# Designing a nanobody against a helical DUF4391 surface

How can a few loops grip a helical surface where charged and polar groups alternate with small hydrophobic patches? A binder must cover the greasy spots while giving partners to the polar groups it buries. Here the binder is a nanobody, and the target is a DUF4391 domain-containing protein from Siminovitchia fortis, possibly just one domain of it.

Target sequence: FSQTQLYQRLEPFLYLVTRFYFRNSGLFEIKDDEGEIYKLQQEQKKQLDFGEKMELHMKIKRLEQQITSKLEKIKELC

Starting nanobody: QVQLVESGGGLVQAGGSLTLSCVASGRAFSLYNVGWFRQAPGKEREFVAAITGGDGSTNYADSVKGRFTISRDDAKNTVYLQMNSLKPEETAVYYCAARLSGFGLTEPEFYSYWGQGTQVTVSS

Co-folded model of the target and the binder:
């Protein structure tokens, strides 16, 4: 096989592997963000102070927005 | 990021029972705190019950304590409201709502996701 013929035979599989990798990496980041939300939820339950509860609320909201953005990016790869 | 659909409403005699279901679609439902709210004609939406994500802690309005039970089945993405000993004044549209933060679980204005509601009518 010439290098060009070998590339043409492998390019479809390389594309599939690359696309699968980026989708899985994006899903992994979302799972990490979900884990961080869980940690913040547990800390929020412990807090009695209104200001600290609100700060944690805003951090949770920010992570929710990040997950939404990452999910939209993953949909674009499909 | 979550869509909610209520079901189980209907007509029931006073003293009767109903079970409402709230089925969710979306990721990581187990993280969501879920509240039930109700709205009678001409009245404001009022808190009924809530269940937290994770540990499943529950909170009830004083008017329903001992008669209503909220529960969740995360494998089915569903929250239930068991309503026993129903009274005519509990006639209302019942809504489920969801949010990730645990701040202000009894306040409807803090919930981001809402179902369309299911009618419960309690006849005397």

All structures are computed, and each reported change in binding reflects how a model rates the interface, not a measurement. Numbering is sequential along each chain, without an antibody scheme. Edited residues belong to the nanobody, and the residues they touch belong to the target. The starting design is the first lead.

1. L100P+F103D edits CDR3, where Leu100 packs against target Ile37 and Glu64 and hydrogen-bonds through its backbone to Gln41, while Phe103 covers target Phe50, Lys53 and Met54. The mutant ranks far lower. No reliable pose emerges; proline may distort the loop, and aspartate is poorly suited to a hydrophobic patch.

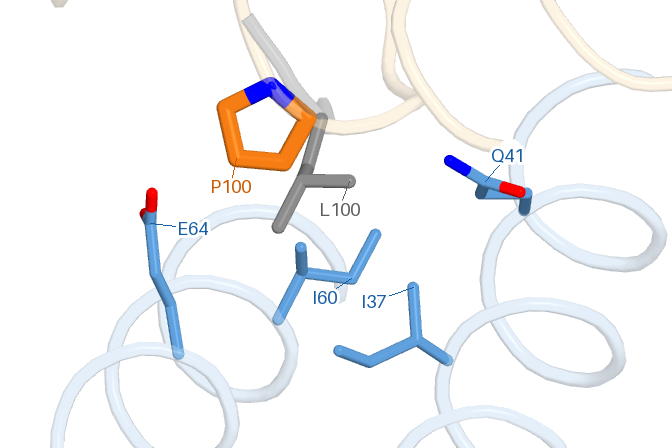
L100P overlaid on the lead's pose near target Ile37, Gln41 and Glu64, with the old side chain gray, the new one orange and the target blue. Here and below, any dashes link polar atoms that lie close in one sampled model; the text follows the consensus of the predictions, so the two can differ.

2. G53D+F103Y changes CDR2 Gly53, which grazes target Lys45, and adds a hydroxyl to the ring on the Phe50 patch. The predicted loss is large. With the docking uncertain, neither edit can be singled out.

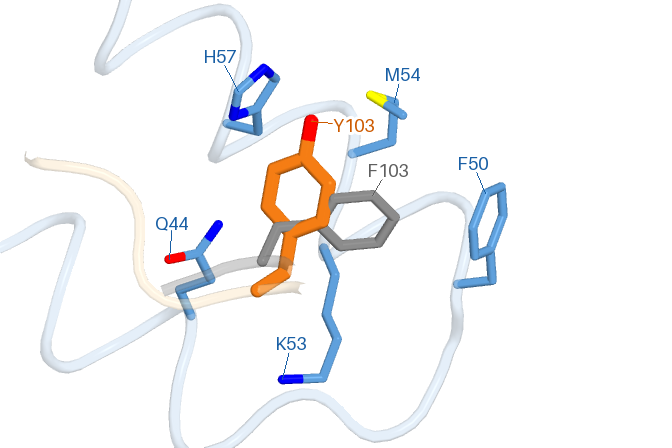
F103Y overlaid on the lead's pose near target Phe50, Lys53 and Met54.

3. L31R+R99D+E109S changes three charges. CDR1 Leu31 rests on target Glu34 and Tyr38, its backbone bonded to Gln41; CDR3 Arg99 hydrogen-bonds to target His57; Glu109 has no stable contact. This mutant underperforms in silico. Its placement is unsure, but arginine may replace leucine's compact packing poorly.

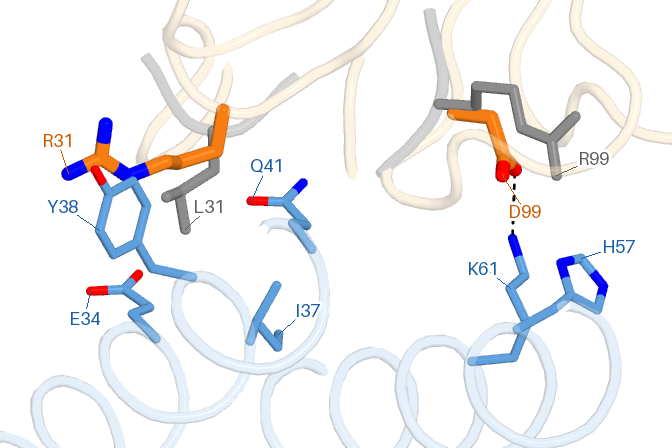
L31R and R99D with target Glu34, Tyr38 and His57.

4. L100S+S101N alters the leucine on target Ile37 and its neighbor Ser101, which hydrogen-bonds to target Gln44 and His57. Binding is predicted to be much weaker. The model settles on no pose. Serine plausibly leaves Ile37 uncovered, while asparagine may be too long for Ser101's place.

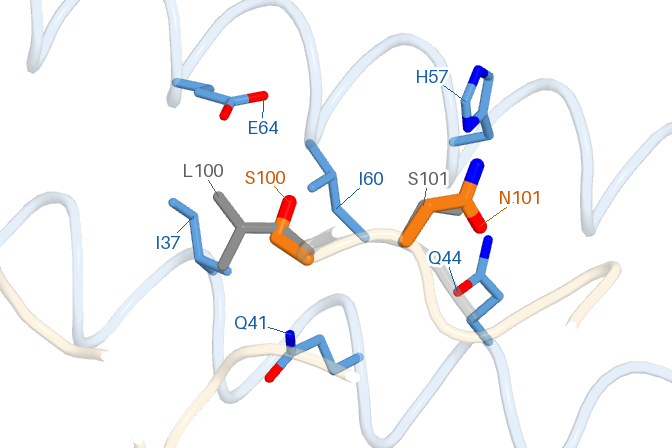
L100S and S101N overlaid on the lead's pose near target Ile37, Gln44 and His57.

5. R27Y+Y113L replaces CDR1 Arg27, which pairs with target Glu34 and lies along Ile30 and Leu71, and CDR3 Tyr113, which packs against and hydrogen-bonds to target Glu64. The pair is computed to be strongly unfavorable. No dependable complex forms, perhaps because both glutamates lose a partner.

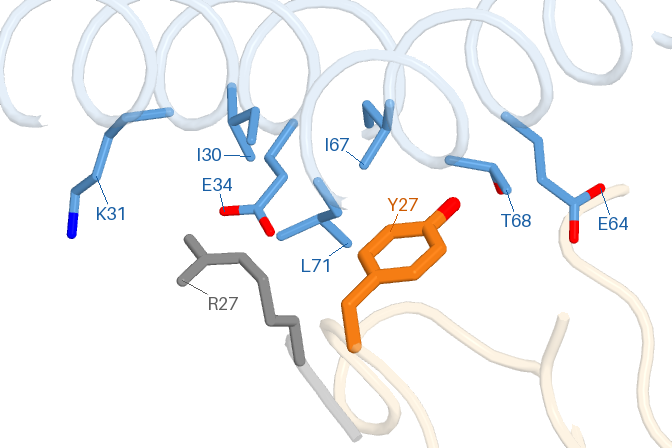
R27Y with target Ile30, Glu34 and Leu71.

6. D55N+L100I+Y113G neutralizes CDR2 Asp55, salt-bridged to target Lys45, reshapes the leucine on Ile37 and removes the ring on Glu64. The mutant falls far below the current lead in the ranking. Its pose is unresolved, and the cost could come from lost charge pairing, altered packing or both.

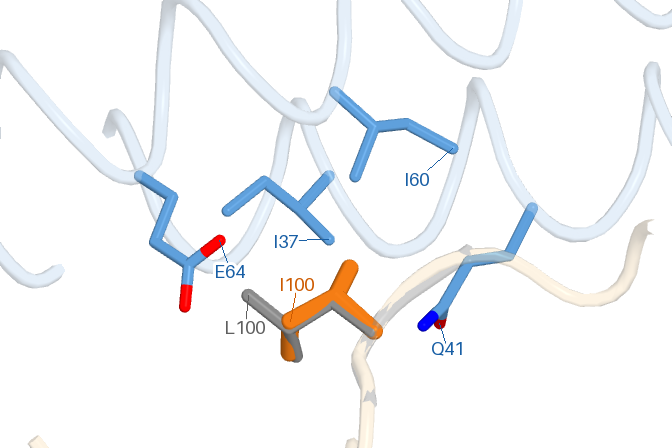
L100I overlaid on the lead's pose near target Ile37, Gln41 and Glu64.

7. T52K+F103D+Y113V changes CDR2 Thr52, which brushes target Lys45, along with the rings on target Phe50 and Glu64. A large predicted loss follows. The geometry is uncertain, though lysine might repel Lys45, and aspartate again offers little hydrophobic cover.

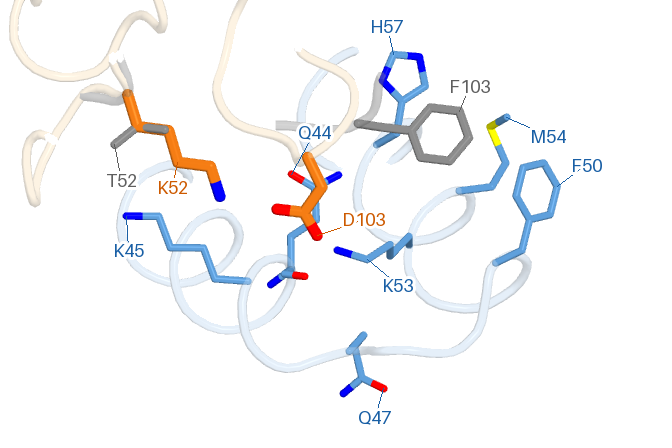
T52K and F103D overlaid on the lead's pose near target Lys45, Phe50 and Met54.

8. S57D+F110Y edits CDR2 Ser57 and CDR3 Phe110, neither of which touches the target consistently. The mutant outperforms the starting design in silico and becomes the current lead. Neither new residue makes a stable contact, so the contacts leave this gain unexplained.

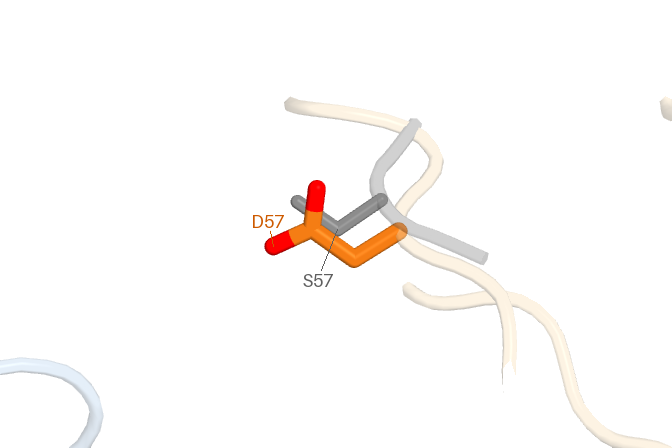
S57D, with no target residue close enough to draw.

9. G53S+G102L adds side chains to Gly53, at the fringe of target Lys45, and CDR3 Gly102, whose backbone bonds to target Gln44. The mutant is predicted to bind more tightly, and both edits carry forward. Ser53 makes a backbone hydrogen bond with Lys45, while Leu102 keeps the Gln44 bond and packs against Gln44 and Lys45. Long polar side chains have hydrocarbon stems that leucine can cover, which may help, although the edits are not separated.

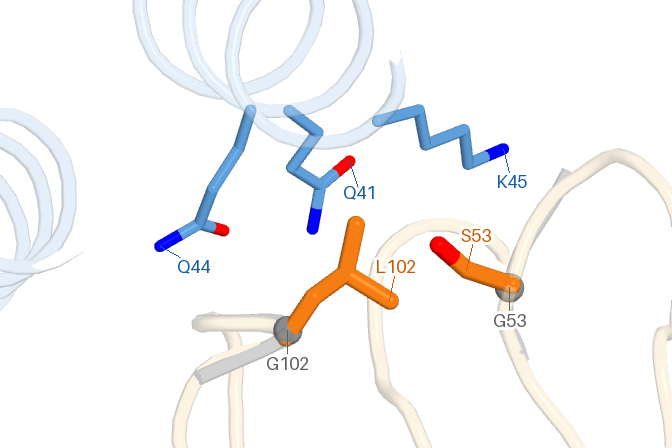
G53S and G102L with target Gln41, Gln44 and Lys45.

10. L31Y+L102F puts rings in place of the leucine on target Glu34 and Tyr38 and the leucine on Gln44 and Lys45. It ranks much lower than the current lead. Tyr31 preserves the old contacts, but Phe102 packs against Gln41 instead of Gln44, and nanobody Ser53 loses its bond to Lys45. The added bulk may disturb the fit around that lysine.

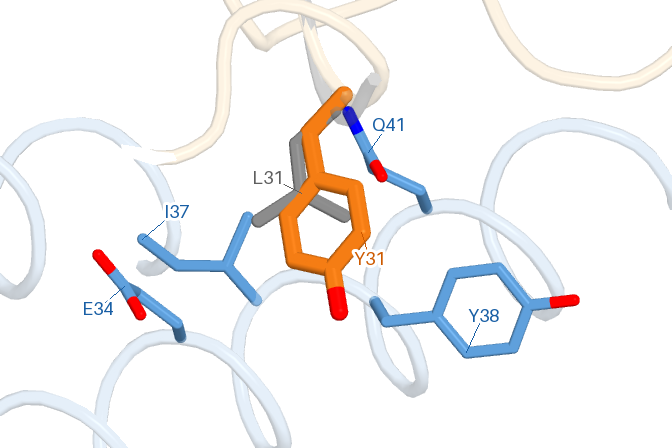
L31Y with target Glu34, Tyr38 and Gln41.

11. R27V+L100K+F103Y changes the arginine paired with target Glu34, the leucine on Ile37 and Phe103, which now also reaches target His57. The combination is computed to be highly unfavorable. No trustworthy pose results; removing a salt bridge and placing charge against Ile37 are both plausible causes.

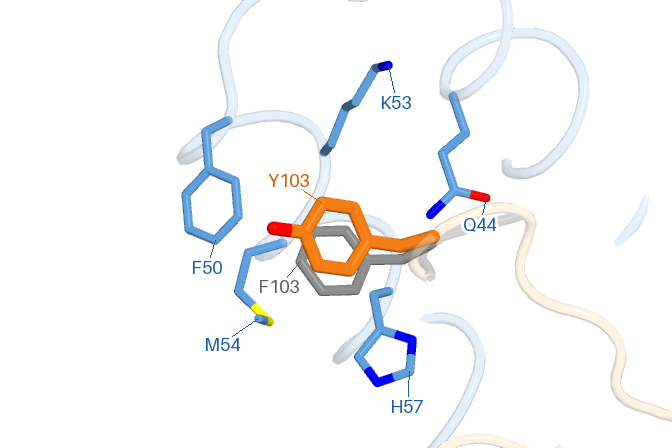
F103Y overlaid on the lead's pose near target Phe50, Met54 and His57.

12. L100I+F103H moves the branch point of the side chain on target Ile37 and makes the ring on Met54 more polar. Predicted binding weakens sharply. The model cannot place the mutant reliably, suggesting that leucine's exact shape, the larger and less polar ring, or both matter.

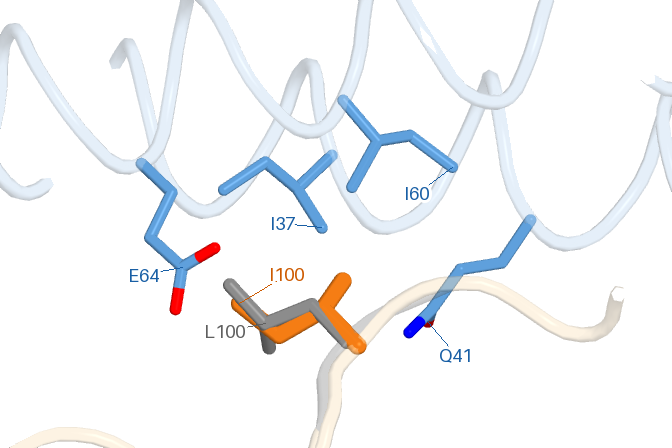
L100I overlaid on the lead's pose near target Ile37, Ile60 and Glu64.

13. L102K+Y110Q replaces the leucine on target Gln44 and Lys45, and Tyr110, now lightly touching target His57. The mutant underperforms by a wide margin in silico. Its docking is uncertain, but a positive charge beside target Lys45 and Lys46 could be repelled.

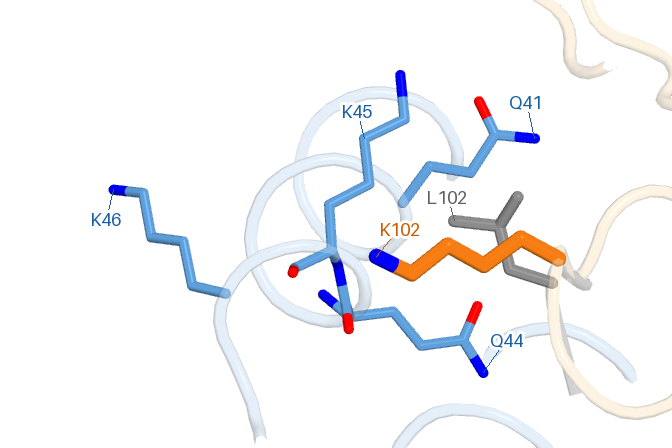
L102K overlaid on the lead's pose near target Gln44, Lys45 and Lys46.

14. A28V+D55M enlarges CDR1 Ala28, which sits against target Glu34, and replaces the aspartate paired with Lys45. The result is a large predicted loss. Val28 still packs on Glu34, whereas Met55 only skims Lys45, making the missing salt bridge the likelier cause.

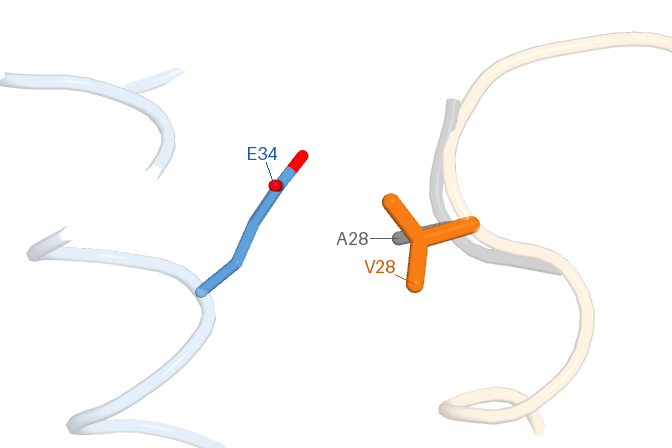
A28V with target Glu34.

15. A28K+L102Q puts polar side chains in place of the alanine on target Glu34 and the leucine on Gln44 and Lys45. This mutant ranks far lower. Lys28 touches Glu34 without forming a salt bridge, and Gln102 retains the backbone bond but loses the packing. Hydrophobic cover at 102 therefore seems useful, though Lys28 may share the blame.

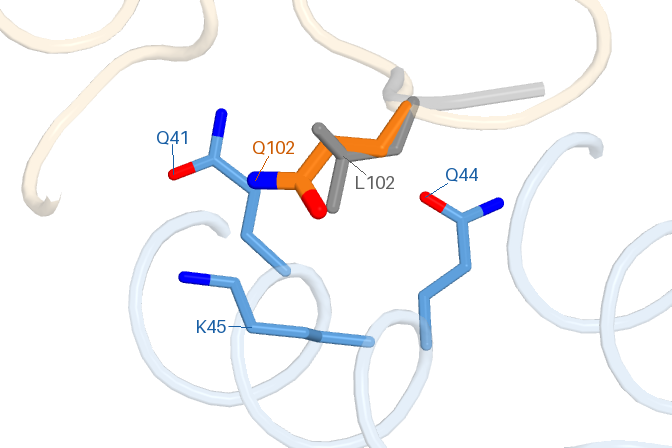
L102Q with target Gln41, Gln44 and Lys45.

16. L100I+S101N+F103L alters the leucine on target Ile37, the serine that bonds to Gln44 and His57 and now touches Ile60, and the ring on Met54. It is predicted to bind much more weakly. No convincing pose remains, suggesting that this loop needs particular shapes as well as the right polarity.

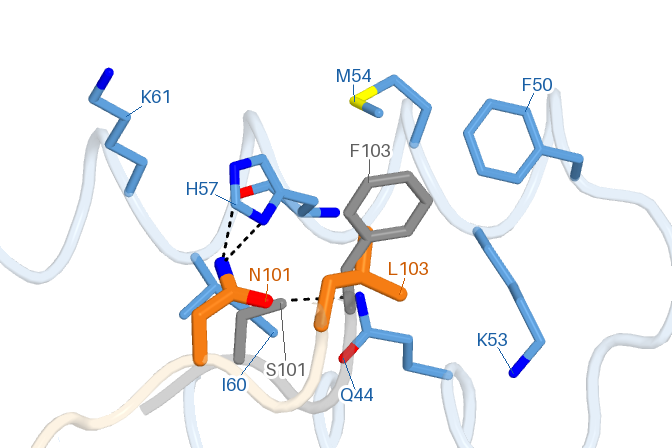
S101N and F103L with target Gln44, Phe50, Met54 and His57.

17. Y32W+R99T+F103Y changes CDR1 Tyr32, which has no lasting contact, Arg99, now only grazing target His57, and the ring on Phe50, Lys53, Met54 and His57. The mutant ranks higher and becomes the current lead. Trp32 brushes Glu64, Thr99 has no stable contact, and Tyr103 keeps its partners except Phe50. Nanobody Tyr110 now packs on His57, and Ser112 hydrogen-bonds to target Lys61 and Glu64, while Tyr113 leaves Glu64. This rearrangement may explain the gain, but no single edit can take credit. Since Tyr103 is tolerated here, the losses in mutants 2 and 11 probably involve their other edits.

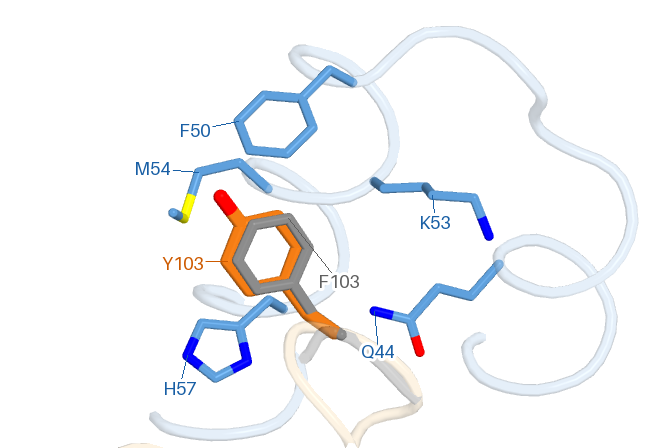
F103Y with target Phe50, Lys53, Met54 and His57.

18. S101A+L102Y+S112P removes the serines bonded to target Gln44 and His57 and to Lys61 and Glu64, and enlarges the leucine on Lys45. The predicted loss is large. No pose is well supported; lost hydroxyls, a crowded ring and a proline-constrained backbone could each contribute.

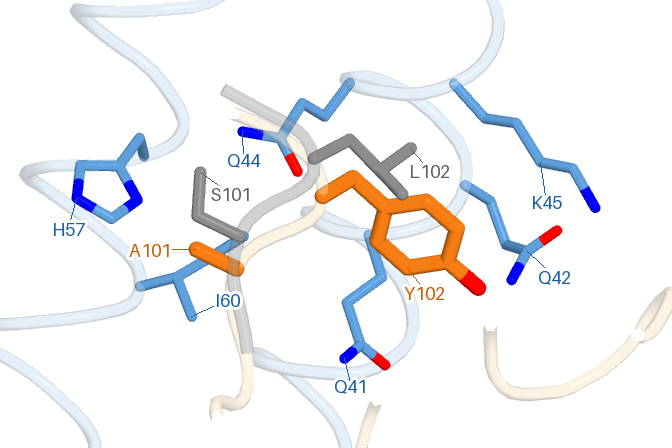
S101A and L102Y with target Gln44, Lys45 and His57.

The best design overall is mutant 17, which carries Y32W+G53S+S57D+R99T+G102L+F103Y+F110Y. It ranks far above the start, and its predicted interface has moderate confidence.

Final nanobody: QVQLVESGGGLVQAGGSLTLSCVASGRAFSLWNVGWFRQAPGKEREFVAAITSGDGDTNYADSVKGRFTISRDDAKNTVYLQMNSLKPEETAVYYCAATLSLYGLTEPEYYSYWGQGTQVTVSS

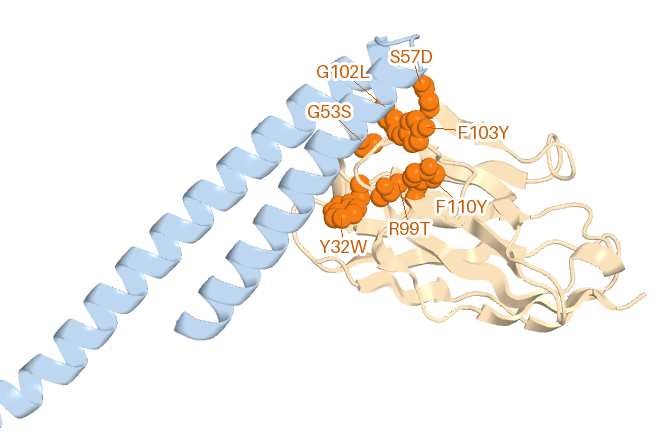
The final complex, with the target pale blue, the nanobody pale orange and side chains that differ from the start as orange spheres.

The predictions favor a closely fitted CDR3: leucine at 100 against target Ile37, a small hydroxyl at 101 between Gln44 and His57, leucine at 102 over Gln44 and Lys45, and phenylalanine or tyrosine at 103 against Lys53 and Met54. Nanobody Tyr110 adds cover on His57, and Ser112 supplies hydrogen bonds to Lys61 and Glu64.

Around this core, they favor complementary charges, with nanobody Arg27 facing target Glu34 and Asp55 facing Lys45. Nanobody Ala28 and Leu31 provide compact packing on the Glu34 side, and Ser53 adds a backbone bond to Lys45.

The modelled results argue against breaking those salt bridges, replacing Leu100 even with isoleucine, altering Ser101, putting rings or polar groups at 102, or placing aspartate, histidine or leucine at 103. Every mutant combines edits, so these preferences for individual positions remain inferences.